An arginine flanked by a glutamate and a phenylalanine sits on a helix near the N terminus of N(4)-acetylcytidine amidohydrolase from Shewanella sp., placing opposite charges beside an aromatic surface. This enzyme is the target, and the binder is a 123-residue nanobody. All structures and outcomes here come from computation, not from measurement.

Target sequence: MLTKITFFERFEQDILSGAKTITLRDEAESHVFAGQILPVSTFEDDRWFCDIEVIEVVPVLFSELTEQHAAQENMTLPELRRVIQEIYPGLEQLFQIRFCLVQ

Starting nanobody: QLQLQESGPGLVKPSETLSLTCTVSGGSISSSGYLWGWIRQPPGKGLEWIGHIDDDGSTYYNPSLENRVTISVDTSKNQFSLKLSSVTAADTAVYYCAREFLNLSFSPGLFVRGQGTLVTVSS

Computed backbone of the complex, before any changes:
């Protein structure tokens, strides 16, 4: 079970403002459940900055990624597919985690 | 296909400066949308982010290291570098250079990184 979730610092403001409520993760970071409260920290220096509540976790096949998934990452769909293949060569399944800020 | 390769001395004496270079091939360090960074893994510990530099030359460093770290870029050689001054045994680690994606909010970690190079700080 995941006990915290980490983002690059450059996403902190978007998360705190509510502009970012979705993240795509691999299986290793998919072991969360609806209603779970997770502390959120920056990757750069492991600084806690908020708590989130997991709203849902939805498996997403790589082959079924959409323009909407890409837009959530500020990319085009071809760009998102290329980036995922660079990070995770041969990855077939991702997990979309939807969350909201606590408070 | 993008490749990153670390180079530099594997042994550094205490109080001296650790200096590493990352050579990028299969892509340009001047491309927008990316950040170029250094990460290390001390023996038996997790990854520690050192810092990164963007394509406009702006640098960001781990606050715990920032007074000892310099990251710079040489676009003509498609390289970027790390200098870590006043090293101690605590700086012994495997050092990786990496390309970070500006927009991607996936799990932070090394998307595209070099093989890593062990640097030992020892007298």
């Amino acid at each position: 079970m995941l006990t915290k979730i980490t983002f690059f610092e450059r996403f902190e403001q978007d998360i705190l403002s509510g502009a970012k409520t979705i993240t795509l993760r691999d299986e290793a970071e998919s072991h969360v459940f609806a209603g779970q409260i997770l502390p959120v920290s920056t990757f750069e220096d492991d600084r806690w900055f908020c708590d989130i509540e997991v709203i849902e976790v939805v498996p997403v096949l790589f082959s079924e990624l959409t323009e909407q998934h890409a837009a959530q990452e500020n990319m085009t769909l071809p760009e998102l597919r290329r980036v995922i293949q660079e990070i995770y060569p041969g990855l077939e399944q991702l997990f979309q985690i939807r969350f909201c800020l606590v408070q | 296909q993008l490749q990153l390769q670390e180079s530099g001395p594997g042994l550094v004496k205490p109080s001296e400066t650790l200096s590493l270079t990352c050579t990028v091939s299969g892509g340009s360090i001047s491309s927008s949308g990316y950040l170029w960074g250094w990460i290390r893994q001390p023996p038996g510990k997790g990854l520690e982010w050192i810092g990164h530099i963007d394509d406009d030359g702006s640098t960001y460093y781990n606050p715990s290291l920032e007074n000892r770290v310099t990251i710079s870029v040489d676009t003509s050689k498609n390289q970027f570098s790390l200098k870590l001054s006043s090293v101690t045994a605590a700086d012994t680690a495997v050092y990786y250079c990496a390309r970070e994606f500006l927009n991607l909010s996936f799990s932070p970690g090394l998307f595209v990184r070099g093989q890593g190079t062990l640097v030992t700080v020892s007298s």

Residues are numbered sequentially along each chain, without an antibody numbering scheme. The starting nanobody, which has no reliably modelled position on the target, is the first working design.

## Candidate 1: CDR1 and CDR3

Ile29Val/Glu100Ala/Phe106Leu/Phe111Met shrinks one CDR1 and three CDR3 side chains, none with known contacts. Incorporating these edits is predicted to reduce affinity. The binding mode remains unresolved, so no contact explains the loss, and the starting design stays.

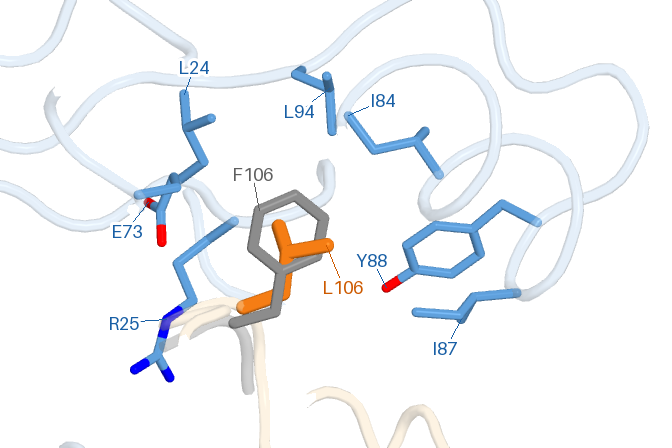
Phe106Leu is shown with the old side chain gray, the new one orange and target residues, including Leu24, Arg25 and Tyr88, blue. Here and below, any dashes link polar atoms that lie close in one sampled model; the text goes by what most predictions agree on, which may be fewer bonds.

## Candidate 2: The start of CDR3

Arg99His, when compared with the working design, probably produces looser predicted binding. Histidine is shorter than arginine and mostly uncharged, but neither version docks convincingly enough to suggest a reason. The edit is dropped.

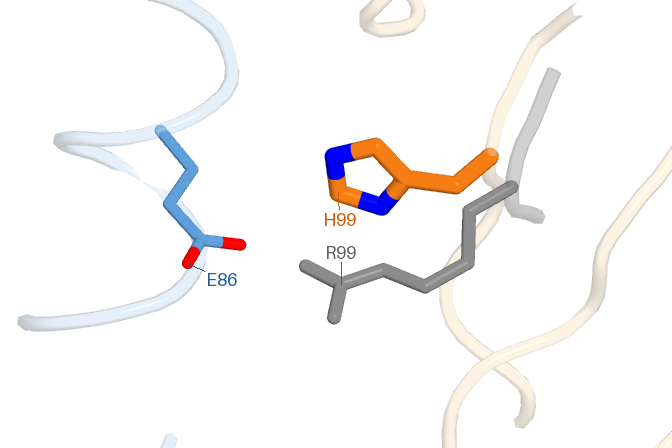
Arg99His is shown with target Glu86.

## Candidate 3: Positions 104 and 105

Leu104Tyr/Ser105Asp places a phenol and a carboxylate at CDR3 positions with no defined partners. For the modelled complex, this is an affinity-enhancing change, and it becomes the working design.

Binder Tyr104 hydrogen-bonds to the backbone of target Leu24 and lies against Met75, Leu80, Val83 and Ile87. Binder Asp105 forms salt bridges with target Lys20 and Arg25, a hydrogen bond with Thr23 and a main-chain bond with Phe8. This basic, polar niche plausibly suits a carboxylate despite nearby target Glu73, although the two edits cannot be credited separately.

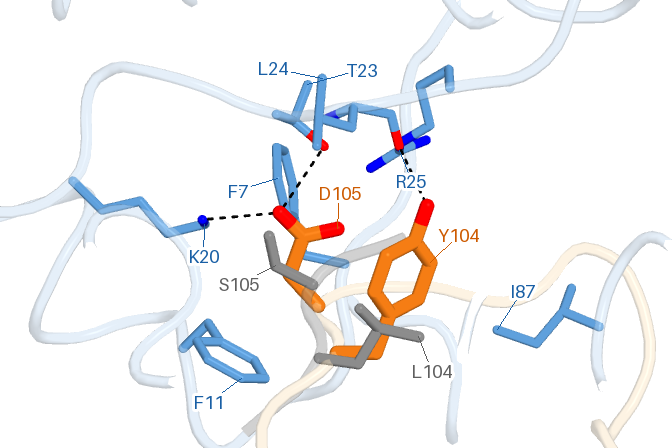
Leu104Tyr/Ser105Asp is shown among target residues including Lys20, Thr23, Leu24 and Arg25.

## Candidate 4: All three loops

Leu35Tyr/Tyr60Lys/Leu102Glu/Tyr104Leu alters every CDR. Beforehand, binder Leu35 and the Leu102 backbone touch target Arg10, Tyr60 has no stable partner, and Tyr104 occupies the hydrophobic patch. Should these edits be made, recognition of the target is expected to improve, and all four are carried forward.

Binder Lys60 pairs with target Glu9 and Glu44, while binder positions 35 and 102 keep their contacts. The restored Leu104 covers less of the patch, meeting target Met75 and Val83, and binder Asp105 trades its salt bridge with target Arg25 for a backbone hydrogen bond. The new charge pairs may explain the gain, but they are not tested alone.

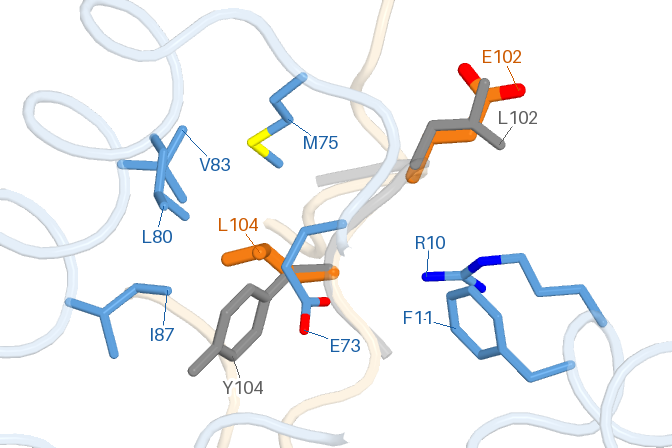
Leu102Glu/Tyr104Leu is shown near target Arg10, Met75 and Val83.

## Candidate 5: Position 106

Phe106Asp replaces a CDR3 ring that rests on target Leu24, Ile84 and Tyr88. Incorporating it is predicted to leave affinity about the same, so it is not kept. The aspartate hydrogen-bonds to target Thr23 and pairs with Arg25, suggesting that polar contacts compensate for the lost packing.

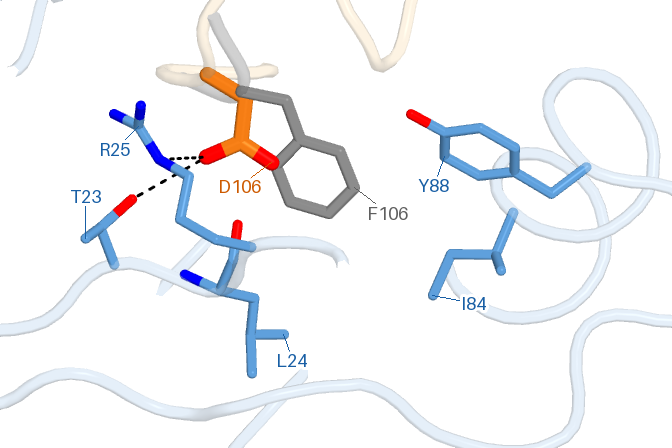
Phe106Asp is shown with target Thr23, Leu24, Arg25, Ile84 and Tyr88.

## Candidate 6: Position 102

Glu102Tyr changes a CDR3 residue whose backbone hydrogen-bonds to target Arg10. Compared with the working design, it produces roughly equivalent computed binding, and glutamate stays. Tyrosine preserves the bond, so the main chain probably matters more here than the charge.

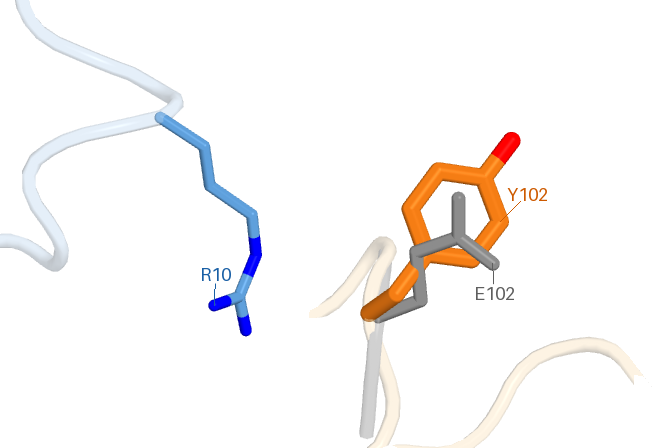
Glu102Tyr is shown beside target Arg10.

## Candidate 7: Position 35

Tyr35Ala removes the CDR1 ring lying against target Arg10. In the modelled complex, this is an affinity-reducing change, and it is discarded. Alanine makes no lasting contact with the target, and several CDR3 contacts shift. A larger side chain seems necessary to reach the arginine.

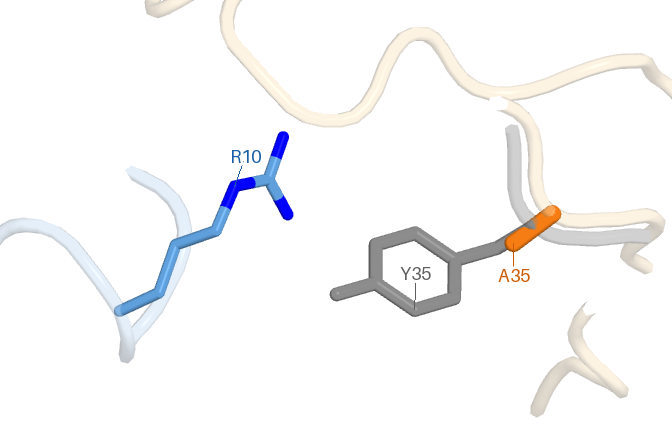
Tyr35Ala is shown beside target Arg10.

## Candidate 8: Position 110

Leu110Gly removes a CDR3 side chain at a position that only grazes target Ile87. Should it be made, recognition is predicted to improve, and it joins the working design. Glycine is equally peripheral, but binder Val112 now settles against target Ile87. Less bulk or greater backbone freedom may let the neighboring segment fit better.

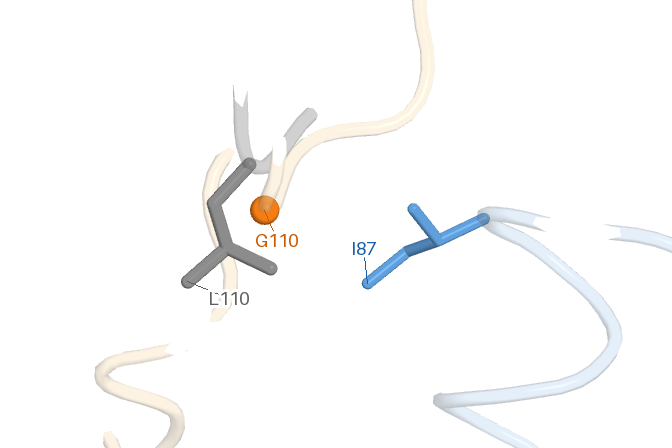
Leu110Gly is shown with target Ile87.

## Candidate 9: Positions 101 and 106

Phe101Asn/Phe106Leu replaces two CDR3 rings, the first against target Val83 and Ile87, the second against Leu24, Arg25 and Tyr88. Incorporating the pair is expected to boost affinity, and both are kept.

Binder Asn101 gives up the ring's packing but retains a backbone bond to target Arg10. Binder Leu106 still touches target Leu24 and Tyr88 and bonds through its backbone to Arg25, which also regains its salt bridge with binder Asp105. The smaller residues may together seat the loop more comfortably.

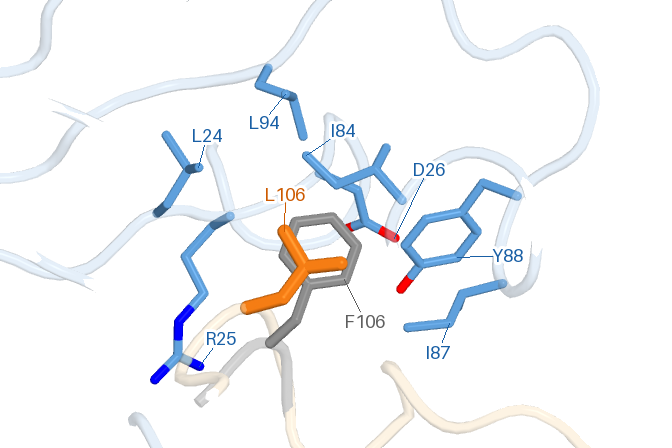
Phe106Leu is shown near target Leu24, Arg25 and Tyr88.

## Candidate 10: Position 111

Phe111Met exchanges a CDR3 ring touching target Phe43 for a flexible thioether. Compared with the working design, it produces tighter predicted binding and is adopted. Methionine keeps that contact, while binder Ser107 gains a hydrogen bond to the backbone of target Asp26 and binder Leu106 loses its bond to target Arg25. A pliable side chain may accommodate the target's ring while letting the loop adjust.

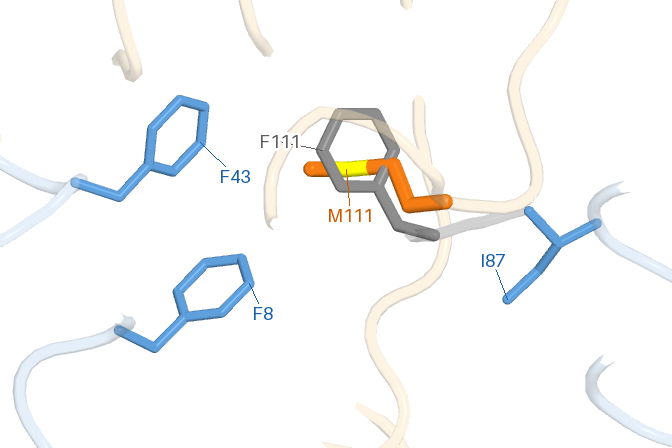
Phe111Met is shown with target Phe8, Phe43 and Ile87.

## Candidate 11: Position 109

Gly109Asp adds a charge where CDR3 just brushes target Phe43. For the computed complex, the change is essentially affinity-neutral, and glycine remains. The aspartate only skims target Tyr88 and finds no charged partner, which may explain the indifference, although binder Ser107 loses contacts with target Asp26 and Glu29.

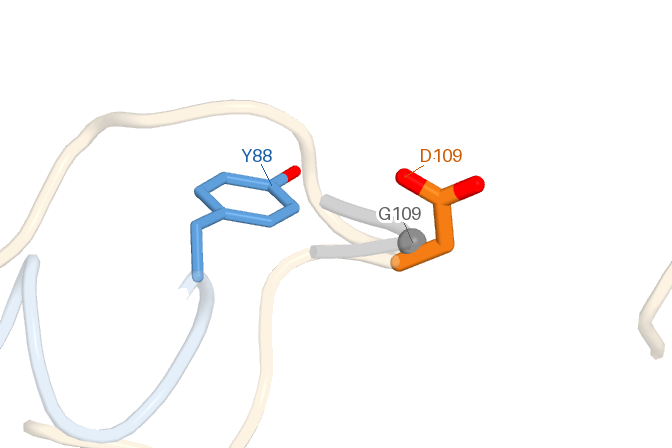
Gly109Asp is shown with target Tyr88.

## Candidate 12: Positions 29, 35, 100 and 102

Ile29Val/Tyr35Ile/Glu100Ala/Glu102Leu spans CDR1 and CDR3. Binder Ile29 has no regular partner, whereas the other three engage target Arg10 by packing, a salt bridge and a backbone bond, respectively. Should these edits be made, predicted recognition will deteriorate sharply, so none is kept.

Binder Ile35 and Ala100 touch target Phe8, and binder Leu102 merely leans on target Arg10. Contacts with target Glu44 and Asp45 also disappear. Disruption around the arginine is a likely cause, despite its new hydrogen bond with binder Asn103, but no single edit can be blamed.

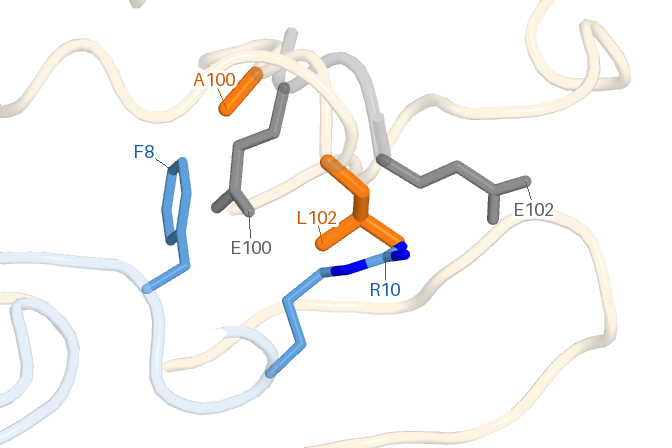
Glu100Ala/Glu102Leu is shown with target Phe8 and Arg10.

## Candidate 13: Position 103

Asn103His changes a CDR3 residue that touches target Asn74 and hydrogen-bonds to its backbone. Incorporating it is not expected to alter affinity appreciably, and asparagine stays. Histidine keeps the contact without the bond, while binder Tyr34 gains one to target Glu79. The lost bond is apparently minor or compensated.

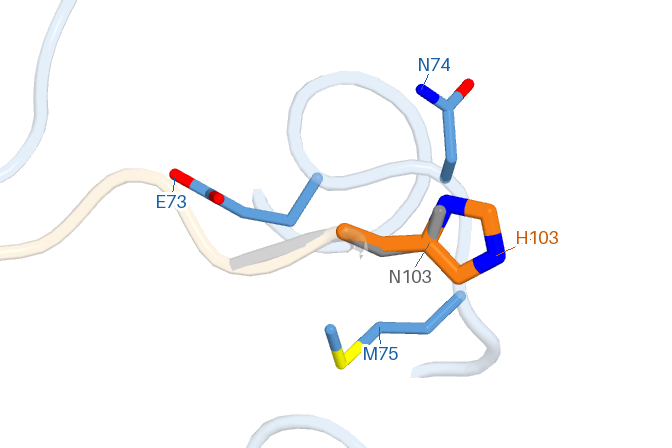
Asn103His is shown with target Glu73, Asn74 and Met75.

## Candidate 14: Positions 100 to 102 and 106

Glu100Ala/Asn101Tyr/Glu102Pro/Leu106Phe changes three CDR3 residues bonded to target Arg10 and one lying on target Leu24 and Tyr88. Compared with the working design, it produces much looser modelled binding and is set aside.

Binder Tyr101 and Phe106 gain hydrophobic contacts, yet positions 100 to 102 all lose their bonds to target Arg10. Alanine has no charge, and proline restricts the backbone and lacks an amide hydrogen. Salt bridges to target Glu44 and Glu86 vanish too. The extra packing seemingly cannot replace this polar network, though the edits' individual effects are unknown.

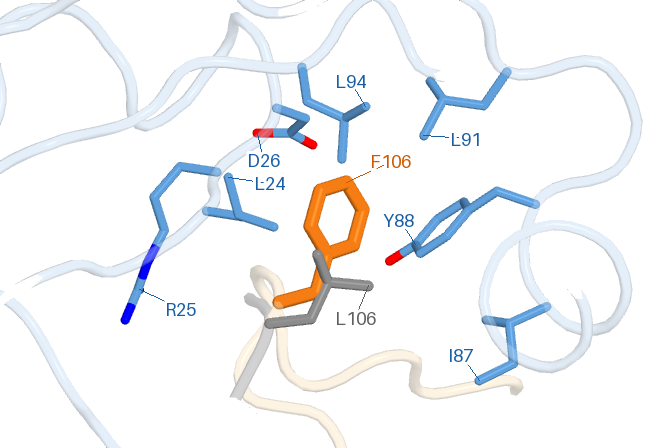
Leu106Phe is shown near target Leu24, Arg25, Tyr88, Leu91 and Leu94.

## What the target favors

The best design overall is candidate 10, with a confidently modelled interface and far better predicted binding than the start. It carries Leu35Tyr/Tyr60Lys/Phe101Asn/Leu102Glu/Ser105Asp/Phe106Leu/Leu110Gly/Phe111Met.

Final sequence: QLQLQESGPGLVKPSETLSLTCTVSGGSISSSGYYWGWIRQPPGKGLEWIGHIDDDGSTKYNPSLENRVTISVDTSKNQFSLKLSSVTAADTAVYYCARENENLDLSPGGMVRGQGTLVTVSS

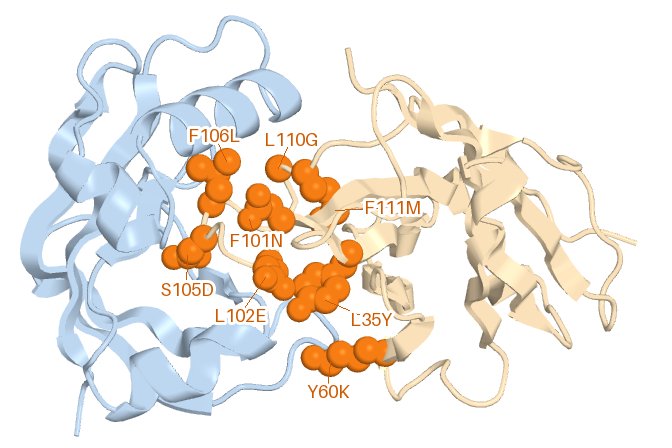
The whole final complex is shown with the target pale blue, the binder pale orange and side chains that differ from the start as orange spheres.

The predictions favor a binder that surrounds target Arg10 with a large side chain such as tyrosine at 35, a carboxylate at 100 and backbone hydrogen bonds from 101 and 102. The favored designs also match charges elsewhere: binder Asp105 with target Lys20 and Arg25, binder Lys60 with target Glu9 and Glu44, and binder Arg99 with target Glu86. Support for these pairs comes mostly from contacts and grouped edits.

Moderate bulk appears sufficient for the hydrophobic surfaces, with leucines at binder positions 104 and 106 and methionine at 111 against target Phe43. Glycine is preferred over leucine at binder position 110, while 102, 103, 106 and 109 each tolerate a quite different side chain. The changes to avoid are truncating binder Tyr35 and combining edits that dismantle the network around target Arg10, even when they add hydrophobic contact.